A nanobody against ApaG, swap by swap

The target is the Co2+/Mg2+ efflux protein ApaG from Gammaproteobacteria.

Target sequence: MRTDYPIEIKVVVDYLLEESEPRDNYYVFDYHVFIYNNSDKDIKLLSRQWVITDGNGHKKEVKGSGVVGEQPCIKKEDMFKYTSTANFSTPVGSIYGQYTMQVMETGELFDAPILPFRLAVPGVLH

Starting nanobody, numbered sequentially rather than by an antibody scheme: QVQLQESGGGLVQAGGSLRLSCAASGSISRFTIMGWYRQAPGKQRELVAAITYSGITLYANSVKGRFTISRDNAANTVYLQMNSLKPEDTAVYYCNVERRSPDFKLREYWGQGTQVTVSS

A model of the two together, with the target as the first chain:
């Protein structure tokens, strides 16, 4: 039975003013993902699936093997972090999705959700 | 080109403290995230602590409550205060930083490592 493993995911978003050009509707963000493996098993991150929504409600799916070019093993009771970048034609957007994970010892596959997180230019409320 | 200068490692008895620092040079705008990793003999490198540009800190469970990461953005320097050291903290500690290059790619840089040895 696929079960919930205690994987905790936190995301911190930084707006990149110097990389953005608001006059051209070009807004760039970094998002830093921190993945805590609170289980007693070593877990390998195999792949991801994102749904990205801009401020006008337009959606796009992104799928890929691993993150940042690797499939990290996150040891039991430890964490892994990575940084990725998103850009939007609107000053706000959102991302949610999931990772496909593998229990290293058994080969069991499970999904770890990443709940919707907002990317917004500071001071812009929509 | 980013260059990293680590300092603060050494030999200490269990229960002691060390403070690591890592200064980044190379005239850069800012680092997106800075952190410390460690590698003990025969083991994989592991994340110890990270601190984002906005100041969010994260710690490996094995060091929570004993280690504190901080950064000085004006000096492009990251610190690791290590208290209540245990023999299992013995490792080479590596500074790691990420920055955005002009081509919008994230670039990762590693220090040379500093040895921390905790005797029992």
């Amino acid at each position: 039975m696929r079960t919930d493993y205690p994987i905790e995911i936190k995301v911190v978003v930084d707006y990149l003013l110097e990389e953005s050009e608001p006059r051209d509707n070009y807004y760039v963000f970094d998002y830093h993902v921190f993945i805590y493996n609170n289980s007693d098993k070593d877990i390998k991150l195999l792949s991801r699936q994102w749904v990205i929504t801009d401020g006008n409600g337009h959606k796009k799916e992104v799928k890929g093997s691993g993150v940042v070019g690797e499939q990290p093993c996150i040891k039991k009771e430890d964490m892994f972090k990575y940084t990725s970048t998103a850009n939007f034609s609107t000053p706000v957007g959102s991302i949610y999705g999931q990772y496909t994970m593998q229990v290293m010892e058994t080969g069991e596959l499970f999904d770890a959700p990443i709940l919707p997180f907002r990317l917004a230019v500071p001071g812009v409320l929509h | 080109q980013v260059q990293l200068q680590e300092s603060g490692g050494g030999l200490v008895q269990a229960g002691g403290s060390l403070r690591l620092s890592c200064a980044a040079s190379g005239s850069i705008s800012r680092f997106t995230i800075m952190g410390w990793y460690r590698q003990a003999p025969g083991k994989q490198r592991e994340l110890v602590a990270a601190i984002t540009y906005s100041g969010i800190t994260l710690y490996a469970n094995s060091v929570k409550g004993r280690f504190t990461i901080s950064r000085d953005n004006a000096a492009n320097t990251v610190y690791l205060q290590m208290n209540s050291l245990k023999p299992e903290d013995t490792a080479v500690y590596y500074c790691n930083v990420e920055r955005r290059s002009p081509d919008f790619k994230l670039r990762e840089y590693w220090g040379q490592g500093t040895q921390v040895t905790v005797s029992s």

All structures and changes in binding described here are computed predictions, and none has been checked by measurement.

The first mutant is E98N, in CDR3, where the binder's Glu98 forms a salt bridge with target Lys81 and a hydrogen bond to Thr83. In the prediction, it looks like neither a better nor a worse binder than the starting design, which remains the running best. The shorter, neutral Asn98 only grazes Lys81, and the pose shifts. The contacts do not explain why losing a salt bridge costs so little.

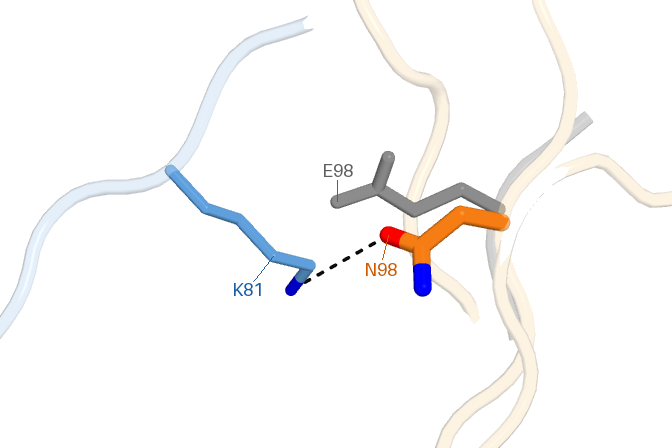
E98N beside target Lys81, with the old binder laid onto the new pose; the old side chain is gray, the new one orange and target residues blue. These views use one predicted model apiece and draw its polar contacts as dashes; the text goes by what most predictions agree on, which may be fewer bonds.

P102R replaces a CDR3 proline that has no lasting contact with the target. Given this swap, the model would expect improved binding, and the mutant becomes the running best. Arg102 makes no lasting contact either, so any benefit is presumably indirect, perhaps through a freer loop backbone or the added charge.

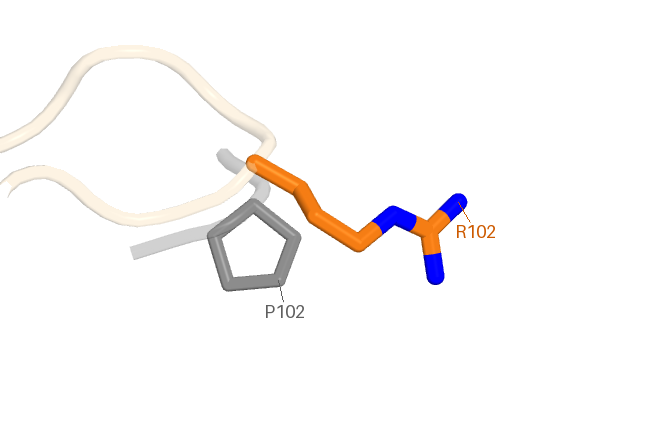
P102R, with the old binder laid onto the new pose and no target residue near enough to draw.

T52R changes CDR2's Thr52, which in the running best rests against target Asp14. Of the two, the running best is the better predicted binder by far. The mutant cannot be placed reliably on the target. Arginine might seem a natural partner for aspartate, but it is probably too long for a spot that holds threonine close against a target strand.

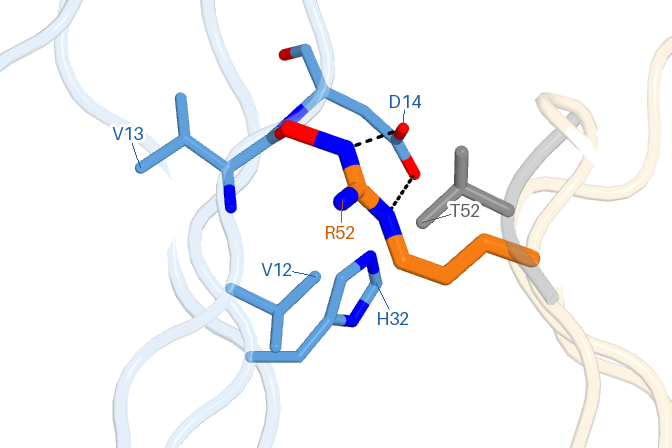
T52R with target Val12, Val13, Asp14 and His32.

R30H+I33Q alters CDR1, where the binder's Arg30 pairs with target Glu18 and Ile33 leans on target His32. This pair is expected to weaken the complex greatly, and is dropped. No dependable pose emerges. Histidine would be a poor substitute in the salt bridge and glutamine makes a hydrophobic contact polar, but their shares of the damage cannot be separated.

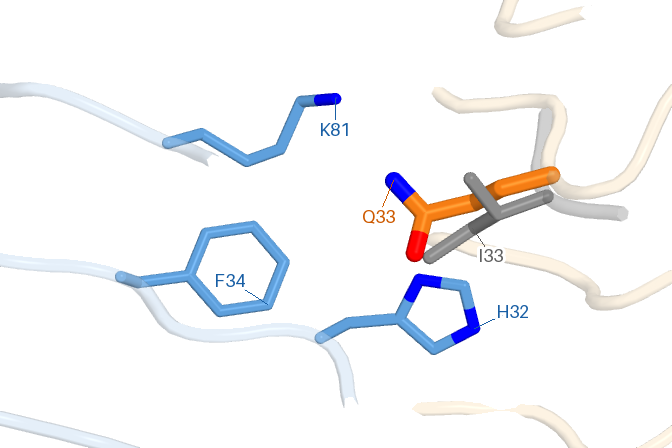
I33Q with target His32, Phe34 and Lys81.

I33V trims that same isoleucine, which lies against target His32, by a methyl group. The mutant looks like a worse binder than the running best in the model, and is not kept. Val33 still meets His32, so the likely explanation is that the smaller side chain fills the space less completely.

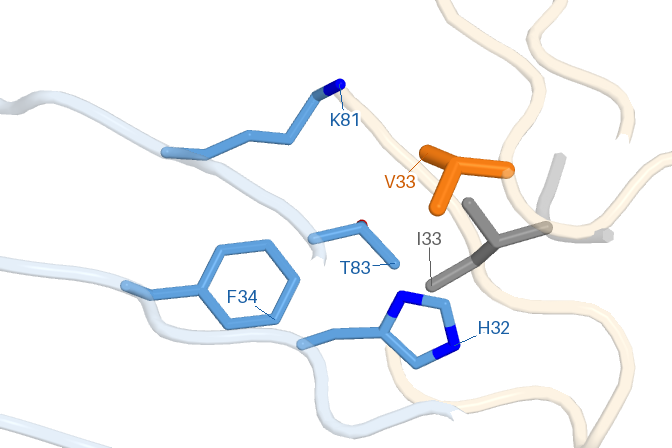
I33V with target His32, Phe34, Lys81 and Thr83.

I33T+Y59F again changes the binder's contact with His32, and removes the hydroxyl from CDR2's Tyr59, which brushes target Lys10. Predicted binding is diminished, so the running best stands. Thr33 hardly reaches His32, and Phe59 only skims target Tyr36. The pose shifts: binder Leu47 moves from Phe34 to Met79, Thr52 moves from Asp14 to His32, Tyr37 leaves Met79, and Gln44 finds Lys75. The result fits a need for hydrophobic bulk at position 33, though Y59F may contribute.

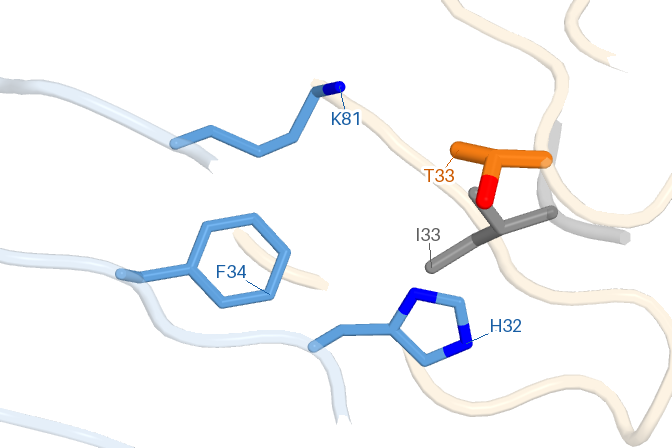
I33T with target His32, Phe34 and Lys81.

T32V+E98Q involves CDR1's Thr32, lightly touching target Asp14, Asp30 and His32, and Glu98, bonded to target Lys81 and Thr83. Between this mutant and the running best, the prediction strongly favors the running best. The mutant has no trustworthy pose. Both swaps roughly preserve shape while removing a hydroxyl or a charge. Since E98N alone was tolerated, loss of that charge is not an adequate explanation by itself.

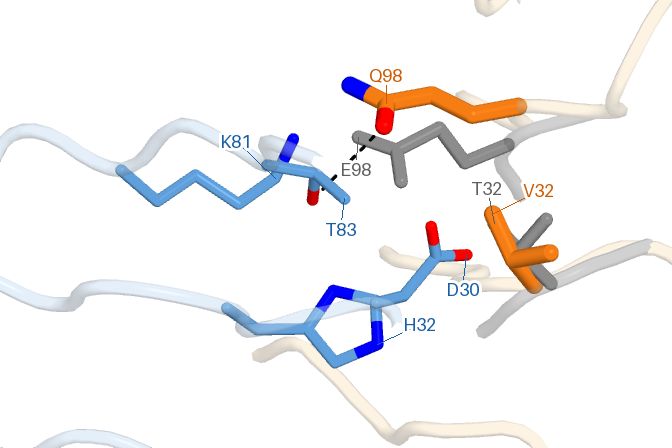
E98Q and T32V with target Asp30, His32, Lys81 and Thr83.

L58E+R100I replaces CDR2's Leu58, which sits against target Val12 and Phe34, and CDR3's Arg100, which forms a salt bridge with target Asp30. The pair is expected to strengthen the complex greatly, and becomes the running best. Glu58 stays against Phe34 while adding a salt bridge to Lys10 and a hydrogen bond to Tyr36. Ile100 settles against Leu16 and Asp30. The pose shifts, letting binder Thr32 hydrogen-bond to target Asp30 and His32, while binder Arg30 loses Glu18, Tyr37 loses Met79 and Leu47 loses Phe34. Plausibly, the glutamate satisfies polar neighbors that leucine could not, and the isoleucine suits the greasy Leu16. Neither swap can be credited alone.

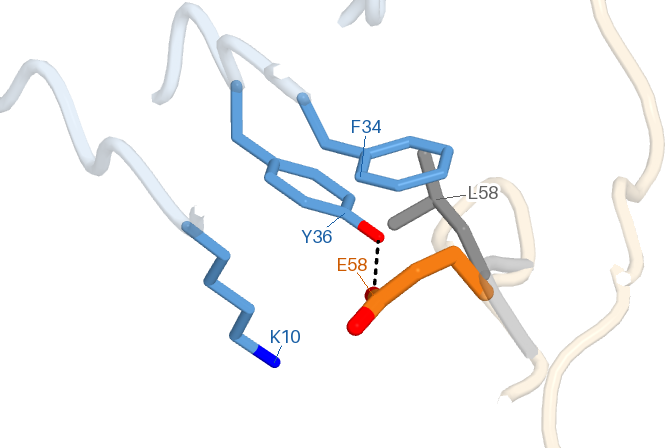
L58E with target Lys10, Phe34 and Tyr36, the old binder laid onto the new pose.

T52N+E98D changes Thr52, now lying against target Val12 and His32, and shortens Glu98, the partner of target Lys81. Given these swaps, the model would expect sharply diminished binding, and they are discarded. Locally things look reasonable: Asn52 touches Val12 and hydrogen-bonds to Asp14, and Asp98 keeps the salt bridge. But the pose shifts, binder Thr32 loses its hold on His32, and Ala50 comes away from Lys81. The new side chains may make their bonds at the expense of the surrounding fit.

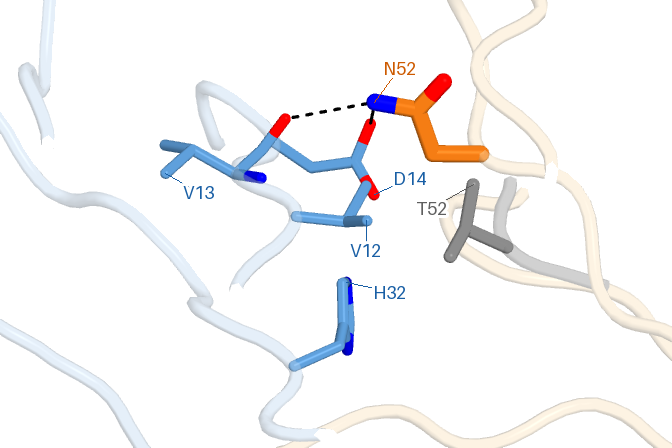
T52N with target Val12, Val13, Asp14 and His32.

E98L+F104L puts leucines in CDR3 in place of Glu98, paired with target Lys81, and Phe104, which lies against target Glu19 and Tyr26. The running best is by a wide margin the better predicted binder, and stays. The model finds no convincing placement for the mutant. Leucine at 98 would offer the lysine's charge no partner, a possible cause, though this pair cannot establish it.

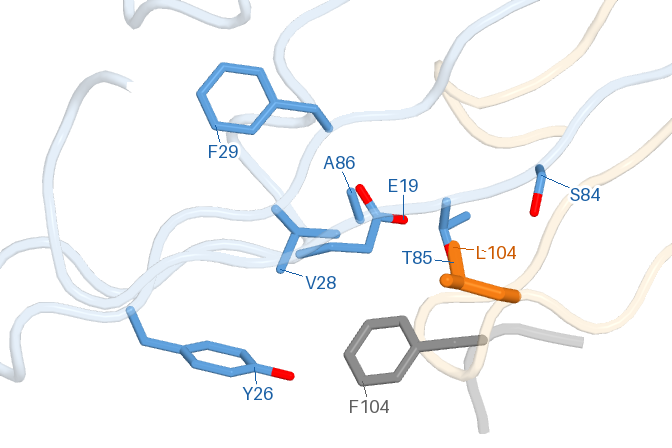
F104L among target residues including Glu19, Tyr26, Val28 and Thr85, with the mutant laid onto the earlier design's pose.

I56V+F104L combines the same swap of Phe104, next to Glu19 and Tyr26, with a trim of CDR2's Ile56, which covers target Val12. This is expected to strengthen the complex, and both swaps enter the running best. Val56 keeps Val12, while Leu104 keeps Glu19 and trades Tyr26 for Val28. Binder Lys64 also no longer sits near the like charge of target Lys10. Better aliphatic packing or less repulsion could account for the gain. Leu104 is evidently acceptable, which points to E98L as the trouble in the previous mutant.

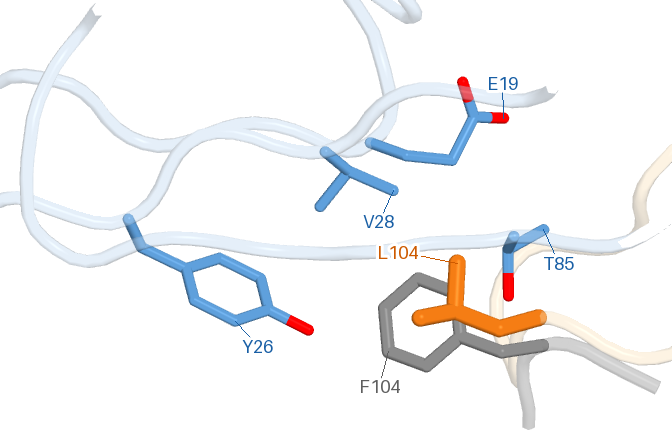
F104L with target Glu19, Tyr26, Val28 and Thr85.

S54H+V56I replaces CDR2's Ser54, hydrogen-bonded to target Asp14, and restores isoleucine at 56, over Val12. The mutant looks about equal to the running best in predicted binding, and is not adopted. His54 makes only glancing contact with Asp14, Ile56 still covers Val12, and binder Tyr37 loses a hydrogen bond to Lys81. Unless the swaps offset each other, both positions have some latitude.

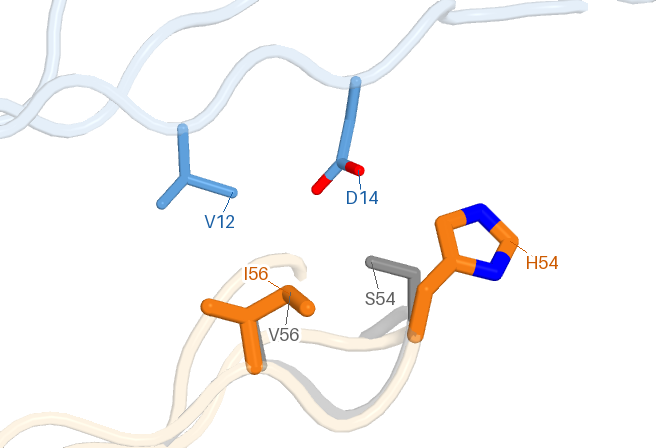
V56I and S54H with target Val12 and Asp14.

A50W enlarges CDR2's Ala50, tucked against target Phe34 and Lys81. The model would expect much diminished binding, so alanine stays. Trp50 keeps both neighbors and reaches Met79, but binder Ile33 and Tyr37 lose Lys81. Binder Glu46 also moves away from target Asp78, a relief of like charges that evidently does not compensate. The indole probably acts as a wedge where the surfaces already fit closely.

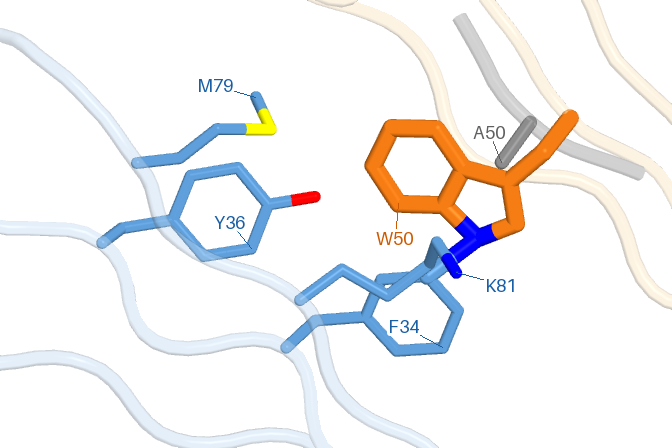
A50W with target Phe34, Tyr36, Met79 and Lys81.

E58T+E98S replaces Glu58, which engages target Lys10, Phe34 and Tyr36, and Glu98, which engages Lys81 and Thr83. Of the two designs, the running best is far ahead in predicted binding. The mutant's pose is too uncertain to read. Short, neutral side chains can make neither salt bridge, and leaving both lysines unpaired at once may be too much.

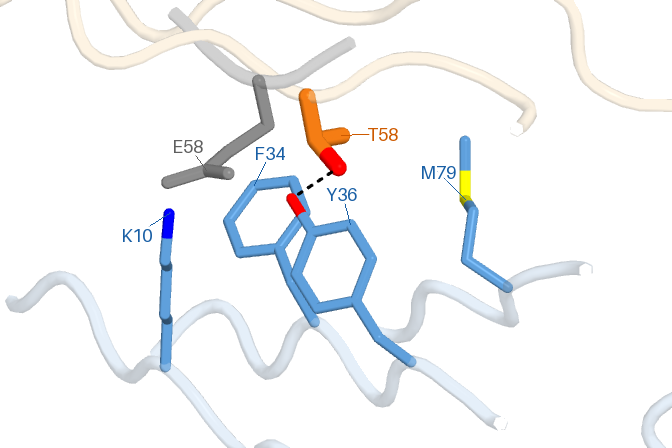
E58T with target Lys10, Phe34, Tyr36 and Met79.

I28T+T32S changes CDR1's Ile28, which has no persistent target contact, and Thr32, hydrogen-bonded to target Asp30 and His32. The pair is expected to leave the complex about as strong as before, and is not carried forward. Thr28 stays clear of the target, Ser32 only brushes Asp30 and His32, and binder Tyr37 loses its bond to Lys81. Thr32's hydrogen bonds may therefore matter less than their appearance suggests.

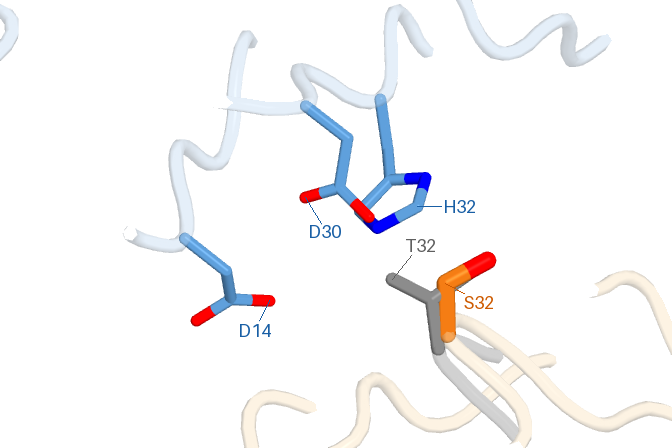
T32S with target Asp14, Asp30 and His32.

T52K+E98Y puts large side chains in place of Thr52, against target Val12 and His32, and Glu98, bonded to Lys81 and Thr83. The mutant looks like a far worse binder in the prediction, and the running best holds. No reliable complex is obtained. Lysine may crowd position 52 as arginine seemed to, although the tyrosine could be just as disruptive.

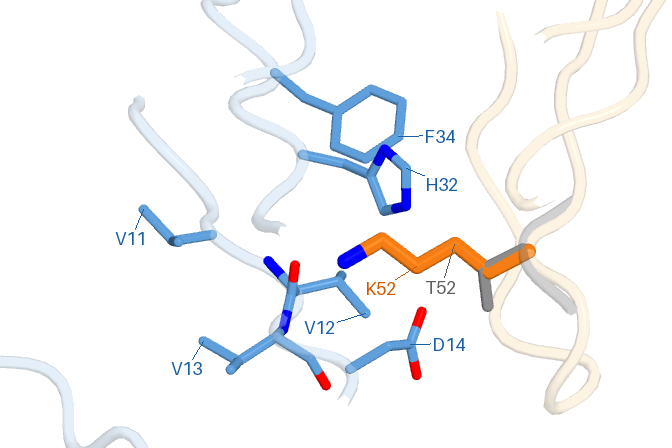
T52K among target residues including Val12, Asp14, His32 and Phe34.

I33L+Y59F changes Ile33, now touching target His32, Phe34 and Lys81, and Tyr59, whose backbone hydrogen-bonds to target Tyr36. The model would expect essentially unaltered binding, so the running best is retained. Leu33 keeps His32 and Lys81 but not Phe34, and binder Tyr37 and Ala50 lose Lys81. Phe59 preserves the backbone bond, which needs no hydroxyl. Leucine apparently supplies the bulk that valine and threonine lacked.

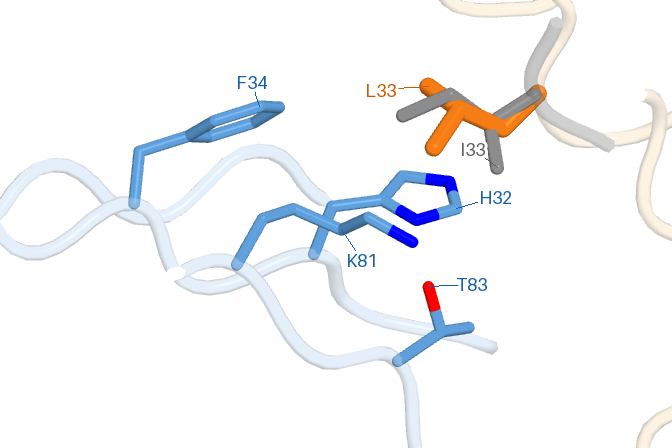
I33L with target His32, Phe34, Lys81 and Thr83.

I100L changes the branching of Ile100, which lies against target Leu16 and Thr85. Neither design is clearly the better predicted binder, and isoleucine stays. Leu100 keeps Thr85 and exchanges Leu16 for Glu19, while binder Tyr37 and Asn96 gain contacts with Lys81. This site seems to accept either aliphatic shape.

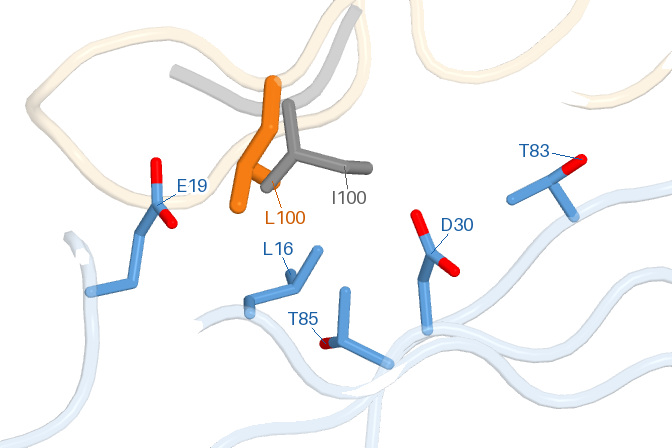
I100L with target Leu16, Glu19, Asp30, Thr83 and Thr85.

The overall best design carries P102R, L58E+R100I and I56V+F104L. It has a confidently modelled interface and is predicted to bind far better than the starting nanobody.

Final sequence: QVQLQESGGGLVQAGGSLRLSCAASGSISRFTIMGWYRQAPGKQRELVAAITYSGVTEYANSVKGRFTISRDNAANTVYLQMNSLKPEDTAVYYCNVERISRDLKLREYWGQGTQVTVSS

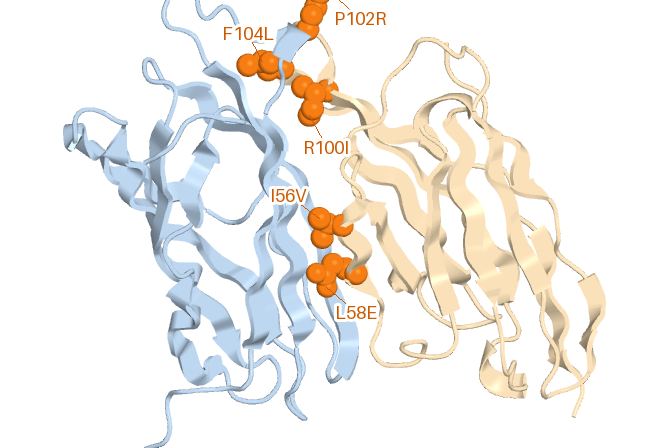
The final complex, with the target pale blue, the binder pale orange and side chains that differ from the start as orange spheres.

The predictions favor a binder that lies closely over ApaG's strands at Val12, His32 and Phe34 and offers acidic partners to the nearby lysines. Binder Glu58, reaching target Lys10 and Tyr36, and Ile100, against Leu16 and Thr85, together brought the largest gain. Glu98, facing Lys81 and Thr83, is safest kept: asparagine was tolerated early on, but every double swap involving this position fared far worse.

Elsewhere the predictions favor hydrophobic side chains of moderate size: isoleucine or leucine at binder positions 33 and 100, valine or isoleucine at 56 over target Val12, and leucine at 104 by target Glu19 and Val28. They favor a small polar residue at binder position 32, and arginine over proline at 102 despite its lack of contact. They disfavor shrinking Ile33, putting bulk at Ala50, and replacing Thr52 with a long, charged side chain. On this surface, a new contact seems worth having only if it leaves the neighboring fit intact.